The binder, an antibody Fv, covered a patch of helix, strand and loop on an N-acetyltransferase from Bacteroidota, where hydrophobic side chains lie among lysines and aspartates. All structures and binding outcomes were computed rather than measured.

Target sequence: MIELKPFTESDFETFKSWIHSEEELFQFAGPLIPYPVTNESLMKYIQMTDRKPMKVVLNSTNETIGHCELNFMNGQNRLSRILIGSEELRGKGIGEQIVRKMLDLLFSDSKVKAADLNVFSWNKAAIKCYEKVGFRIIHEHTDQMNVNGKDWTRLNMLLERHDYDKLEG

Starting design: VH: QVQLVESGGGLVKPGGSLRLSCVSSGFTFSKYIMSWVRQAPGGGLEWVANISYDGSYTYYVDSVKGRFTSSRDNTKNSLFLQLNSLRAEDTGIYYCTRLQGDEFNWGQGTLVTVSS VL: DVVLTQSPLSLPVILGQPASISCRSSQSLQFGDFPADLNWFQQRPGQSPRRLIYKVSNRDSGVPERFSGSGSGTDFTLEISRVEAEDVGIYYCMQIRFNYWTFGQGTKVEIK

Backbone model:
């Protein structure tokens, strides 16, 4: 059980402690946040008006355990930058809870018709998680990214409101 | 110091066209969403358009969709608004704007008058 | 669609006295635990608008402490604790939904 709360300046040190390399940061942030992460770059990030950065709080301990972002740039309703900060918390269904809470927040606005996300094809666990939630791959939107000399396939996945409404069961 | 300077307004007949420009300085233009806001005679403000950092995406108020097109040239720190099929109700002062955290910057505006 | 309704539309004020402007939204501006993206602008005669308040209650850079904002949900207020001569002008509330903005119709403040 988790809550999503706004990501603020008080969260910067915890967030930085989760990022150990340029490759790790790029997987999370793409070109948005330069490596190494600084308070200045995070201040610019939280001041952007086209997205809602959030921290993930574990209800049992009130600890900040992750990050996520709703991104409205380009007219999209995109789930992005989902991170679970502790490796020991990964694989425990927390990722699915994060995604479901992000969708609940997003679809609370009746004008939102669909949500999407991007995921690298090698991340089979995340893809299975998103499919379980009801996302489907949009093969026409697949692209390639060069990350440190490697070509990674990036998949786009979509969830429409009518399919979200059916997931109540 | 942030500056936004609009130009290209003028008098035009209904159905005509104008191209507005906004030249910026004092910030890294390519890192910001830019917006157009207009002010009708009598004072009302109306958001007109937003344009993404690289110009790939634009958003418009419904009353101008299909008639107005915003663009940008990040190498010249310039924002543009192409006004086509102008109507009398498009008359007003057109402002270039930038939103940045604890600042919201406005230009001086350029007057567009649509009159037969 | 969000509609912002300001009250009053015309506000005669007395120098040194408090003044208050209301902005009502047709639907809640709350998005999770984020503050509503409700802003206040001032336009002095002959000038471009200037933002006073962002996200309900935060004063923009250089804005005097006599200006304050409050509210939540659908009801928001701008207060001027002691009106000064330079406060004459039109005041607008504005909300941001990431892809579009909506302004209130404006409140004209003038000295009696």
């Amino acid at each position: 059980m988790i809550e999503l709360k706004p990501f603020t300046e008080s969260d910067f040190e915890t967030f930085k402690s989760w990022i150990h390399s340029e490759e790790e940061l790029f997987q999370f942030a793409g070109p948005l946040i330069p490596y190494p992460v600084t308070n200045e770059s995070l201040m610019k990030y939280i001041q952007m008006t086209d997205r809602k950065p959030m921290k993930v709080v574990l209800n049992s301990t009130n600890e900040t355990i992750g990050h996520c972002e709703l991104n409205f740039m380009n007219g999209q309703n995109r789930l992005s930058r989902i991170l679970i900060g502790s490796e020991e918390l990964r694989g425990k269904g927390i990722g699915e809870q994060i995604v479901r809470k992000m969708l609940d927040l997003l679809f609370s606005d009746s004008k939102v018709k669909a949500a999407d996300l991007n995921v690298f094809s090698w991340n089979k666990a995340a893809i299975k998680c998103y499919e379980k939630v009801g996302f489907r791959i949009i093969h026409e939107h697949t692209d390639q990214m060069n990350v440190n000399g490697k070509d990674w396939t990036r998949l786009n996945m979509l969830l429409e409101r009518h399919d979200y409404d059916k997931l109540e069961g | 110091q942030v500056q936004l300077v609009e130009s290209g307004g003028g008098l035009v007949k209904p159905g005509g066209s104008l191209r507005l420009s906004c030249v910026s300085s004092g910030f890294t233009f390519s890192k910001y969403i830019m917006s157009w806001v207009r002010q009708a005679p009598g004072g009302g403000l109306e958001w007109v358009a937003n344009i993404s950092y690289d110009g790939s995406y634009t958003y418009y108020v419904d009353s101008v969709k299909g008639r107005f097109t915003s663009s940008r040239d990040n190498t010249k720190n310039s924002l543009f608004l192409q006004l086509n099929s102008l109507r009398a109700e498009d008359t007003g002062i057109y402002y270039c704007t930038r939103l940045q955290g604890d600042e919201f910057n406005w230009g001086q505006g350029t007057l567009v008058t649509v009159s037969s | 669609d969000v509609v912002l309704t300001q009250s009053p539309l015309s506000l005669p004020v007395i120098l040194g006295q408090p003044a208050s402007i209301s902005c009502r939204s047709s639907q809640s501006l709350q998005f999770g635990d984020f503050p509503a993206d409700l802003n206040w602008f001032q336009q002095r005669p002959g000038q471009s608008p200037r933002r006073l308040i962002y996200k309900v209650s935060n004063r923009d850079s250089g804005v005097p402490e006599r200006f304050s904002g409050s509210g939540s949900g659908t009801d928001f207020t701008l207060e001027i604790s002691r009106v000064e001569a330079e406060d004459v002008g039109i005041y607008y509330c504005m909300q941001i939904r990431f892809n579009y903005w909506t302004f209130g119709q404006g409140t004209k403040v003038e000295i009696k």

Numbering is sequential along each chain, without an antibody scheme. Binder residues are marked heavy or light; all others belong to the target.

## Round 1

For heavy Ser52→Pro + light Phe34→Tyr, the predicted effect on binding was strongly unfavorable. Heavy Ser52 (CDR-H2) had grazed Asn74, and light Phe34 (CDR-L1) had rested against Pro6, Lys52 and Met54. The mutant could not be placed reliably. Proline may have distorted its loop, or the added hydroxyl may have suited a hydrophobic site poorly. The starting sequence remained the working design.

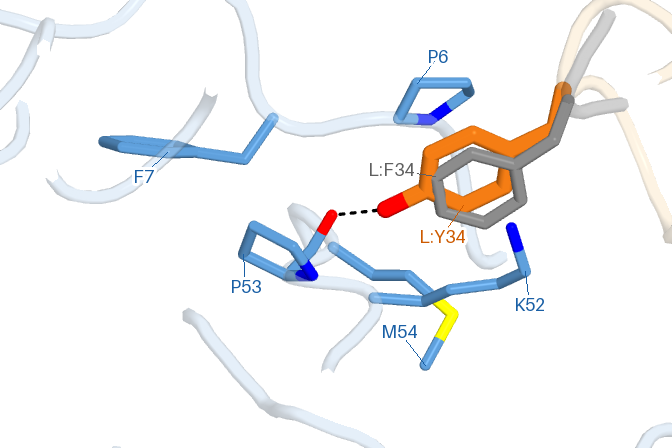
Light Phe34→Tyr near Pro6, Lys52 and Met54, with the old side chain gray, the new one orange and target residues blue. These views use one predicted model apiece and draw its polar contacts as dashes; the description keeps to bonds found in a majority of the models.

## Round 2

Looking at heavy Lys31→Asp + heavy Gln100→Leu, the computed verdict was favorable. Heavy Asp31 (CDR-H1) just reached Lys44, where lysine had made no stable contact, so charge complementarity may have helped. Heavy Leu100 (CDR-H3) gave up a hydrogen bond to Gln47 without finding a steady partner. Both mutations were kept.

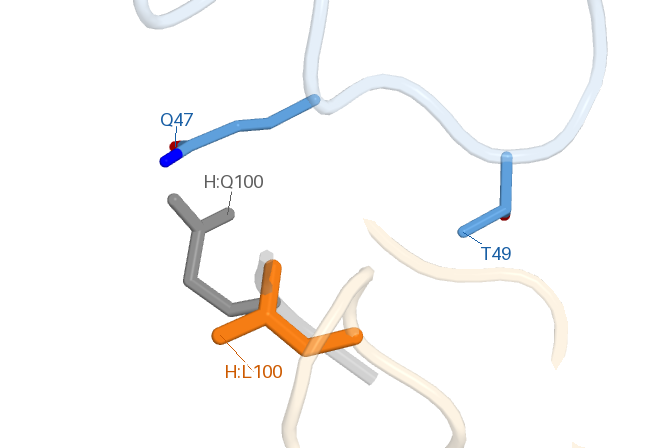
Heavy Gln100→Leu beside Gln47 and Thr49.

## Round 3

With heavy Ser52→Asn + light Arg97→Tyr, predicted binding went up. Light position 97 (CDR-L3) exchanged its salt bridge to Asp109 for a hydrogen bond. Heavy position 52, by then hydrogen-bonded to Asn74, retained only a marginal contact, and framework residue light Asp1 lost its salt bridge to Lys111. These contacts did not explain the gain. Both mutations were carried forward.

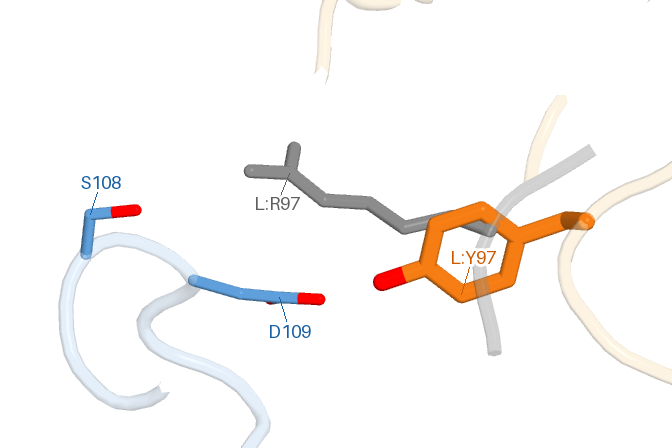
Light Arg97→Tyr beside Ser108 and Asp109.

## Round 4

The modelled effect of heavy Ile33→Val + heavy Leu100→Val was strongly unfavorable. Heavy position 33 (CDR-H1) lost faint contacts with Thr49 and Asp50. Heavy Leu100 had settled against Gln47, which valine scarcely reached. The shorter side chains probably loosened the packing, and neither was kept.

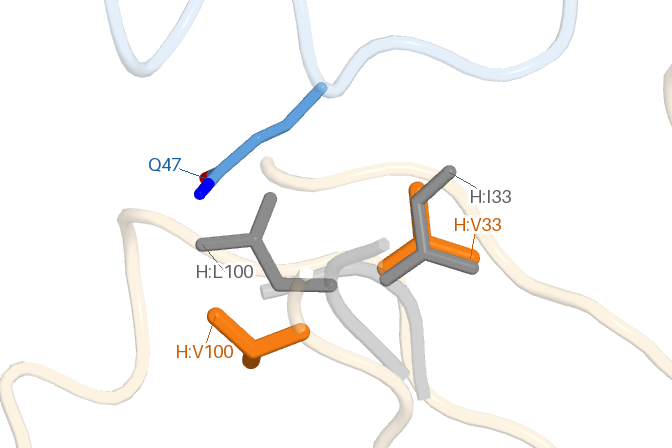
Heavy Ile33→Val + heavy Leu100→Val with Gln47, the old binder overlaid on the new pose.

## Round 5

For light Asp33→Gly + light Tyr97→Arg, the computed verdict was unfavorable. Glycine in CDR-L1 gave up most of the contact with Pro6. Arginine restored the salt bridge to Asp109, and light Asp1 regained Lys111, but the binder shifted, separating heavy Asp31 from Lys44 and heavy Tyr53 from Met48. The recovered charge pairs apparently did not offset these losses, and the working design stood.

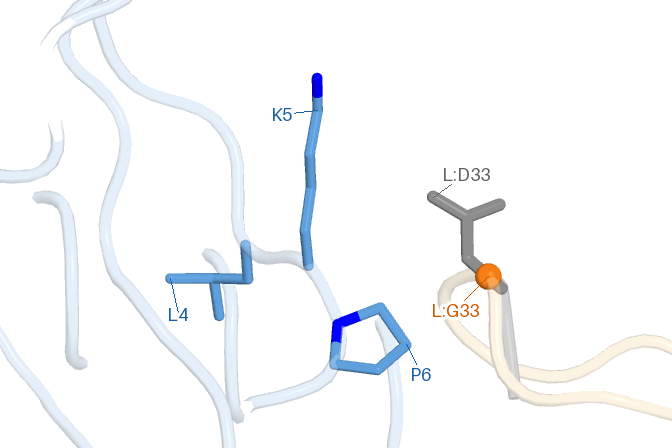
Light Asp33→Gly beside Leu4, Lys5 and Pro6.

## Round 6

With heavy Leu100→Tyr + light Phe98→His + light Asn99→Gly, predicted binding rose. Heavy Tyr100 maintained the packing against Gln47, while light His98 (CDR-L3) kept Phe72 but left Lys52. Light Asn99 had hydrogen-bonded to the Phe72 backbone; glycine instead bonded backbone to backbone with Thr49.

The pose shifted, bringing heavy Ile33 onto Met48 and heavy Asp31 against Lys44, though also near the like-charged Glu40, while heavy Tyr59 released Asn74. Glycine may have allowed this seating, but its contribution was not isolated. All three mutations entered the working design.

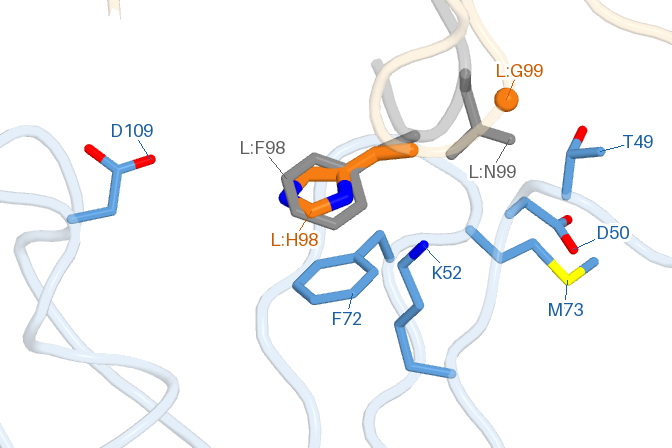
Light Phe98→His + light Asn99→Gly near Thr49, Lys52 and Phe72.

## Round 7

Heavy Tyr57→Trp + light Ile96→Leu had a strongly unfavorable predicted effect. Tryptophan in CDR-H2 lay against Met73 and Asn74 but lost tyrosine's hydrogen bond to the Asn74 backbone. The differently branched leucine in CDR-L3 only brushed Thr49, where isoleucine had packed, and heavy Tyr53 lost its packing against Lys44. Any of these losses could have mattered; the pair was dropped.

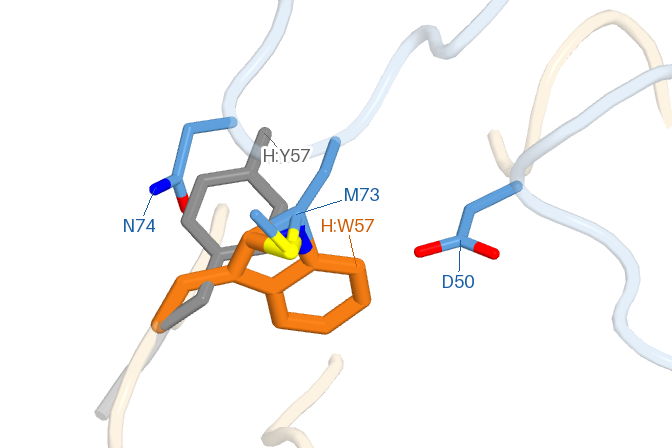
Heavy Tyr57→Trp near Met73 and Asn74, the old binder overlaid on the new pose.

## Round 8

Looking at heavy Tyr100→Glu + light Gly99→Gln, the modelled verdict was unfavorable. Glutamate, lacking a broad nonpolar face, hardly met Gln47. Glutamine leaned on Asp50, and the backbone bond to Thr49 disappeared. The binder moved, taking heavy Ile33 from Met48 to Asp50. Neither mutation was retained.

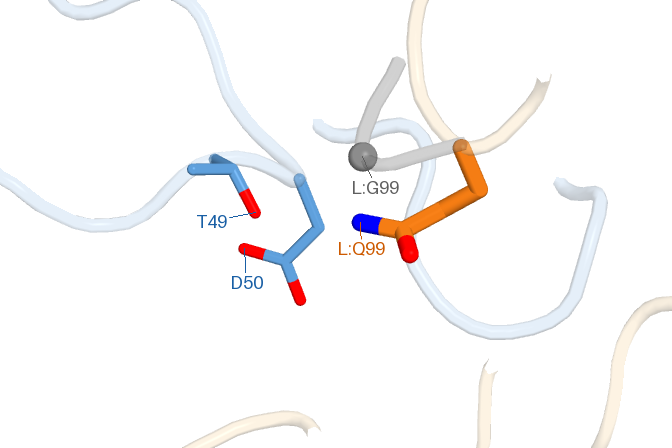
Light Gly99→Gln beside Thr49 and Asp50.

## Round 9

With heavy Tyr100→Trp + light Gln27→Asp, predicted binding stayed about level. Tryptophan extended the packing from Gln47 to Met43 and Lys44, and light position 27 (CDR-L1) turned its hydrogen bond with Lys111 into a salt bridge. The cost of desolvating charges may have offset these gains. The working design was unchanged.

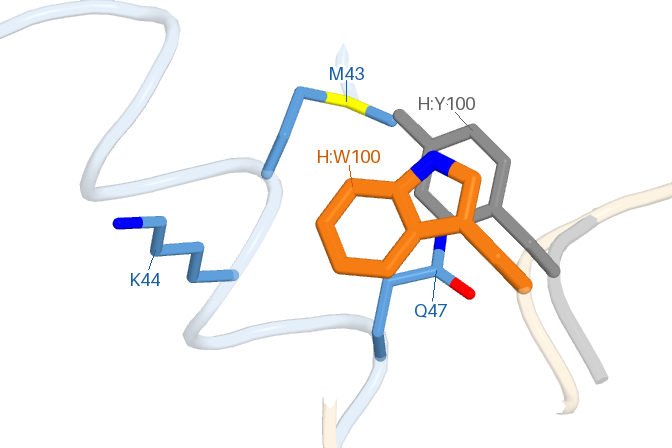
Heavy Tyr100→Trp beside Met43, Lys44 and Gln47.

## Round 10

The computed effect of heavy Leu99→Phe + light Asp33→Phe was essentially null. Heavy Phe99 (CDR-H3) grazed Thr49, whereas leucine had lacked a steady partner. Light Phe33 spread beyond aspartate's contact with Pro6 onto Leu4, Lys5, Met54 and Leu105. The contacts did not reveal why this wider coverage brought no gain, and neither mutation was adopted.

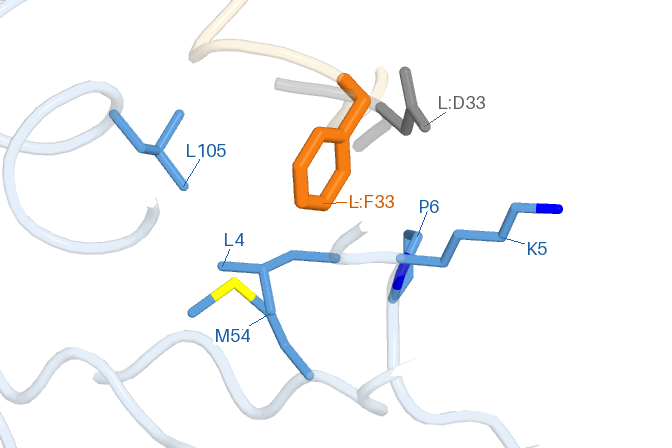
Light Asp33→Phe among Leu4, Pro6, Met54 and Leu105.

## Round 11

For heavy Tyr100→Gln + light Gly32→Leu, the predicted verdict was strongly unfavorable. Glutamine abandoned Gln47 and only skimmed Lys44. Leucine in CDR-L1 packed against Met54 and Leu105, where glycine had just reached the latter. Losing the aromatic ring, or glycine's backbone freedom, may have outweighed that packing. Both were discarded.

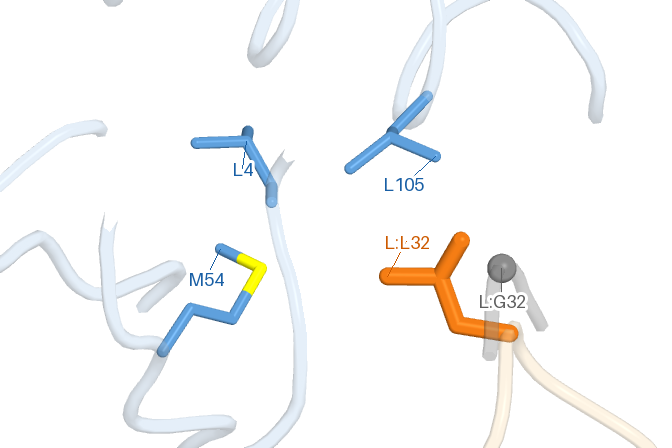
Light Gly32→Leu near Leu4, Met54 and Leu105.

## Round 12

With heavy Thr58→Ile + light His98→Phe + light Gly99→Gln, predicted binding went down. Heavy position 58 (CDR-H2) made no stable contact in either form. Light Phe98 regained Lys52 alongside Phe72, and light Gln99 hydrogen-bonded to the Thr49 backbone in place of glycine's main-chain pairing. As in round 8, the binder shifted and heavy Ile33 left Met48, suggesting that glutamine disturbed the seating. The working design stood.

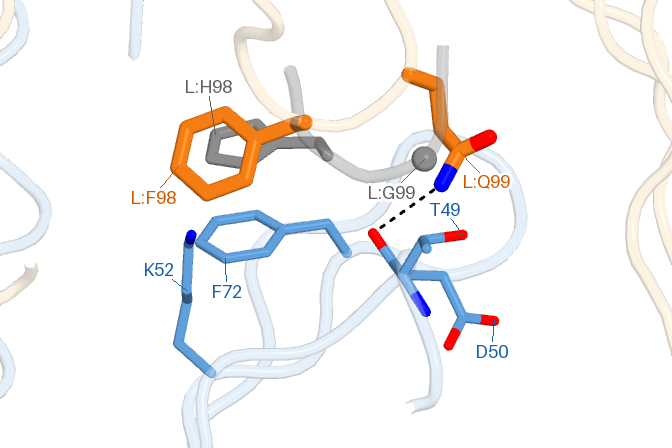
Light His98→Phe + light Gly99→Gln near Thr49, Lys52 and Phe72.

## Round 13

Heavy Tyr57→Thr + light His98→Met had an unfavorable modelled effect. The short threonine touched Asn74 but lost both the bond to its backbone and the packing against Met73. Methionine kept Phe72 and added Asp109 and Val112. The pose changed, however, and lost packing at Lys44 and Met48 may have added to the cost. Neither mutation was kept.

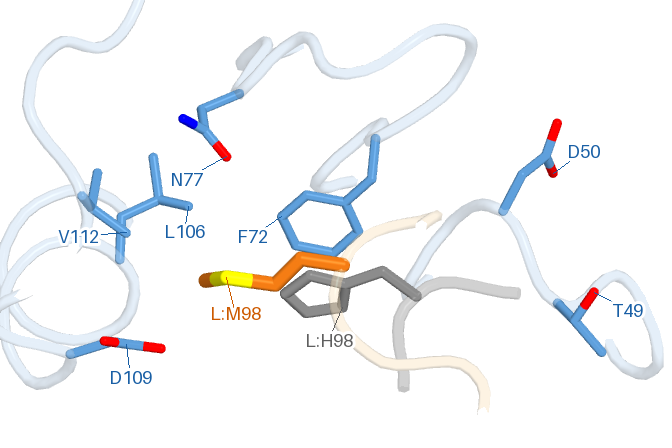
Light His98→Met near Phe72, Asp109 and Val112.

## Round 14

Looking at light Gln27→Leu + light Gly99→Arg, the computed verdict was strongly unfavorable. Nonpolar leucine could not sustain the hydrogen bond to Lys111. Arginine lost the backbone pairing with Thr49 and only brushed Phe72, Gly75, Gln76 and Asn77. Its bulk plausibly caused the accompanying shift, which parted heavy Ile33 from Met48 and heavy Tyr53 from the Lys44 backbone. Both were dropped.

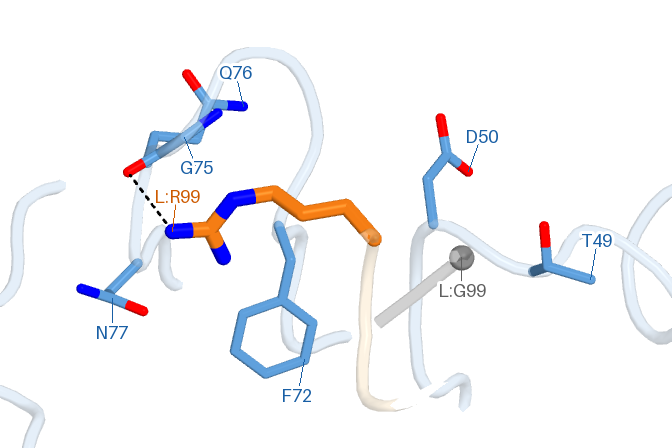
Light Gly99→Arg near Thr49, Phe72, Gly75, Gln76 and Asn77.

## Final design and target preferences

The round 6 design was the best overall, with predicted binding far better than at the start. It carried heavy Lys31→Asp + heavy Ser52→Asn + heavy Gln100→Tyr + light Arg97→Tyr + light Phe98→His + light Asn99→Gly.

Final design: VH: QVQLVESGGGLVKPGGSLRLSCVSSGFTFSDYIMSWVRQAPGGGLEWVANINYDGSYTYYVDSVKGRFTSSRDNTKNSLFLQLNSLRAEDTGIYYCTRLYGDEFNWGQGTLVTVSS VL: DVVLTQSPLSLPVILGQPASISCRSSQSLQFGDFPADLNWFQQRPGQSPRRLIYKVSNRDSGVPERFSGSGSGTDFTLEISRVEAEDVGIYYCMQIYHGYWTFGQGTKVEIK

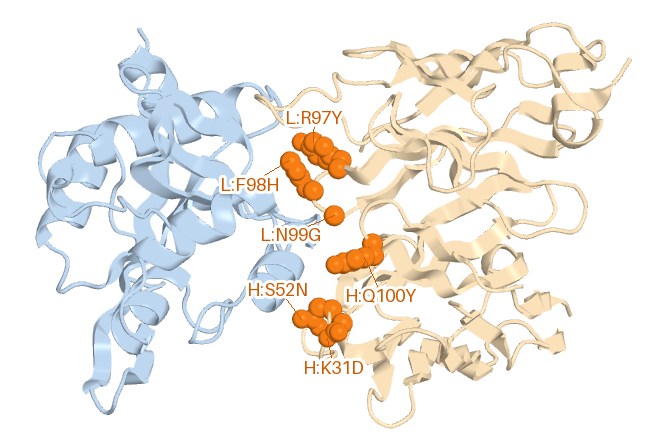
The final complex, with the target pale blue, the binder pale orange and side chains differing from the start as orange spheres.

Because mutations always came in groups, preferences at single positions remained inferences. Around the target's Lys44 to Thr49, the predictions favored a large aromatic at heavy 100 against Gln47, aspartate at heavy 31 opposite Lys44, heavy Ile33 and heavy Tyr53 on Met48, and light Ile96 and light Gly99 at Thr49. Along the neighboring loop, they favored light His98 on Phe72 and heavy Tyr57, which both packed against Met73 and hydrogen-bonded to the Asn74 backbone.

Light Phe31 and light Phe34 covered the largely hydrophobic patch of Pro6, Lys52, Met54, Leu70 and Leu105. Neutral hydrogen-bonding side chains sufficed at light 97 and light 27, facing Asp109 and Lys111.

The predictions disfavored designs with glutamine or arginine at light 99, valine, glutamate or glutamine at heavy 100, or tryptophan or threonine at heavy 57. Designs that added light-chain salt bridges or hydrophobic bulk in CDR-L1 showed no predicted gain.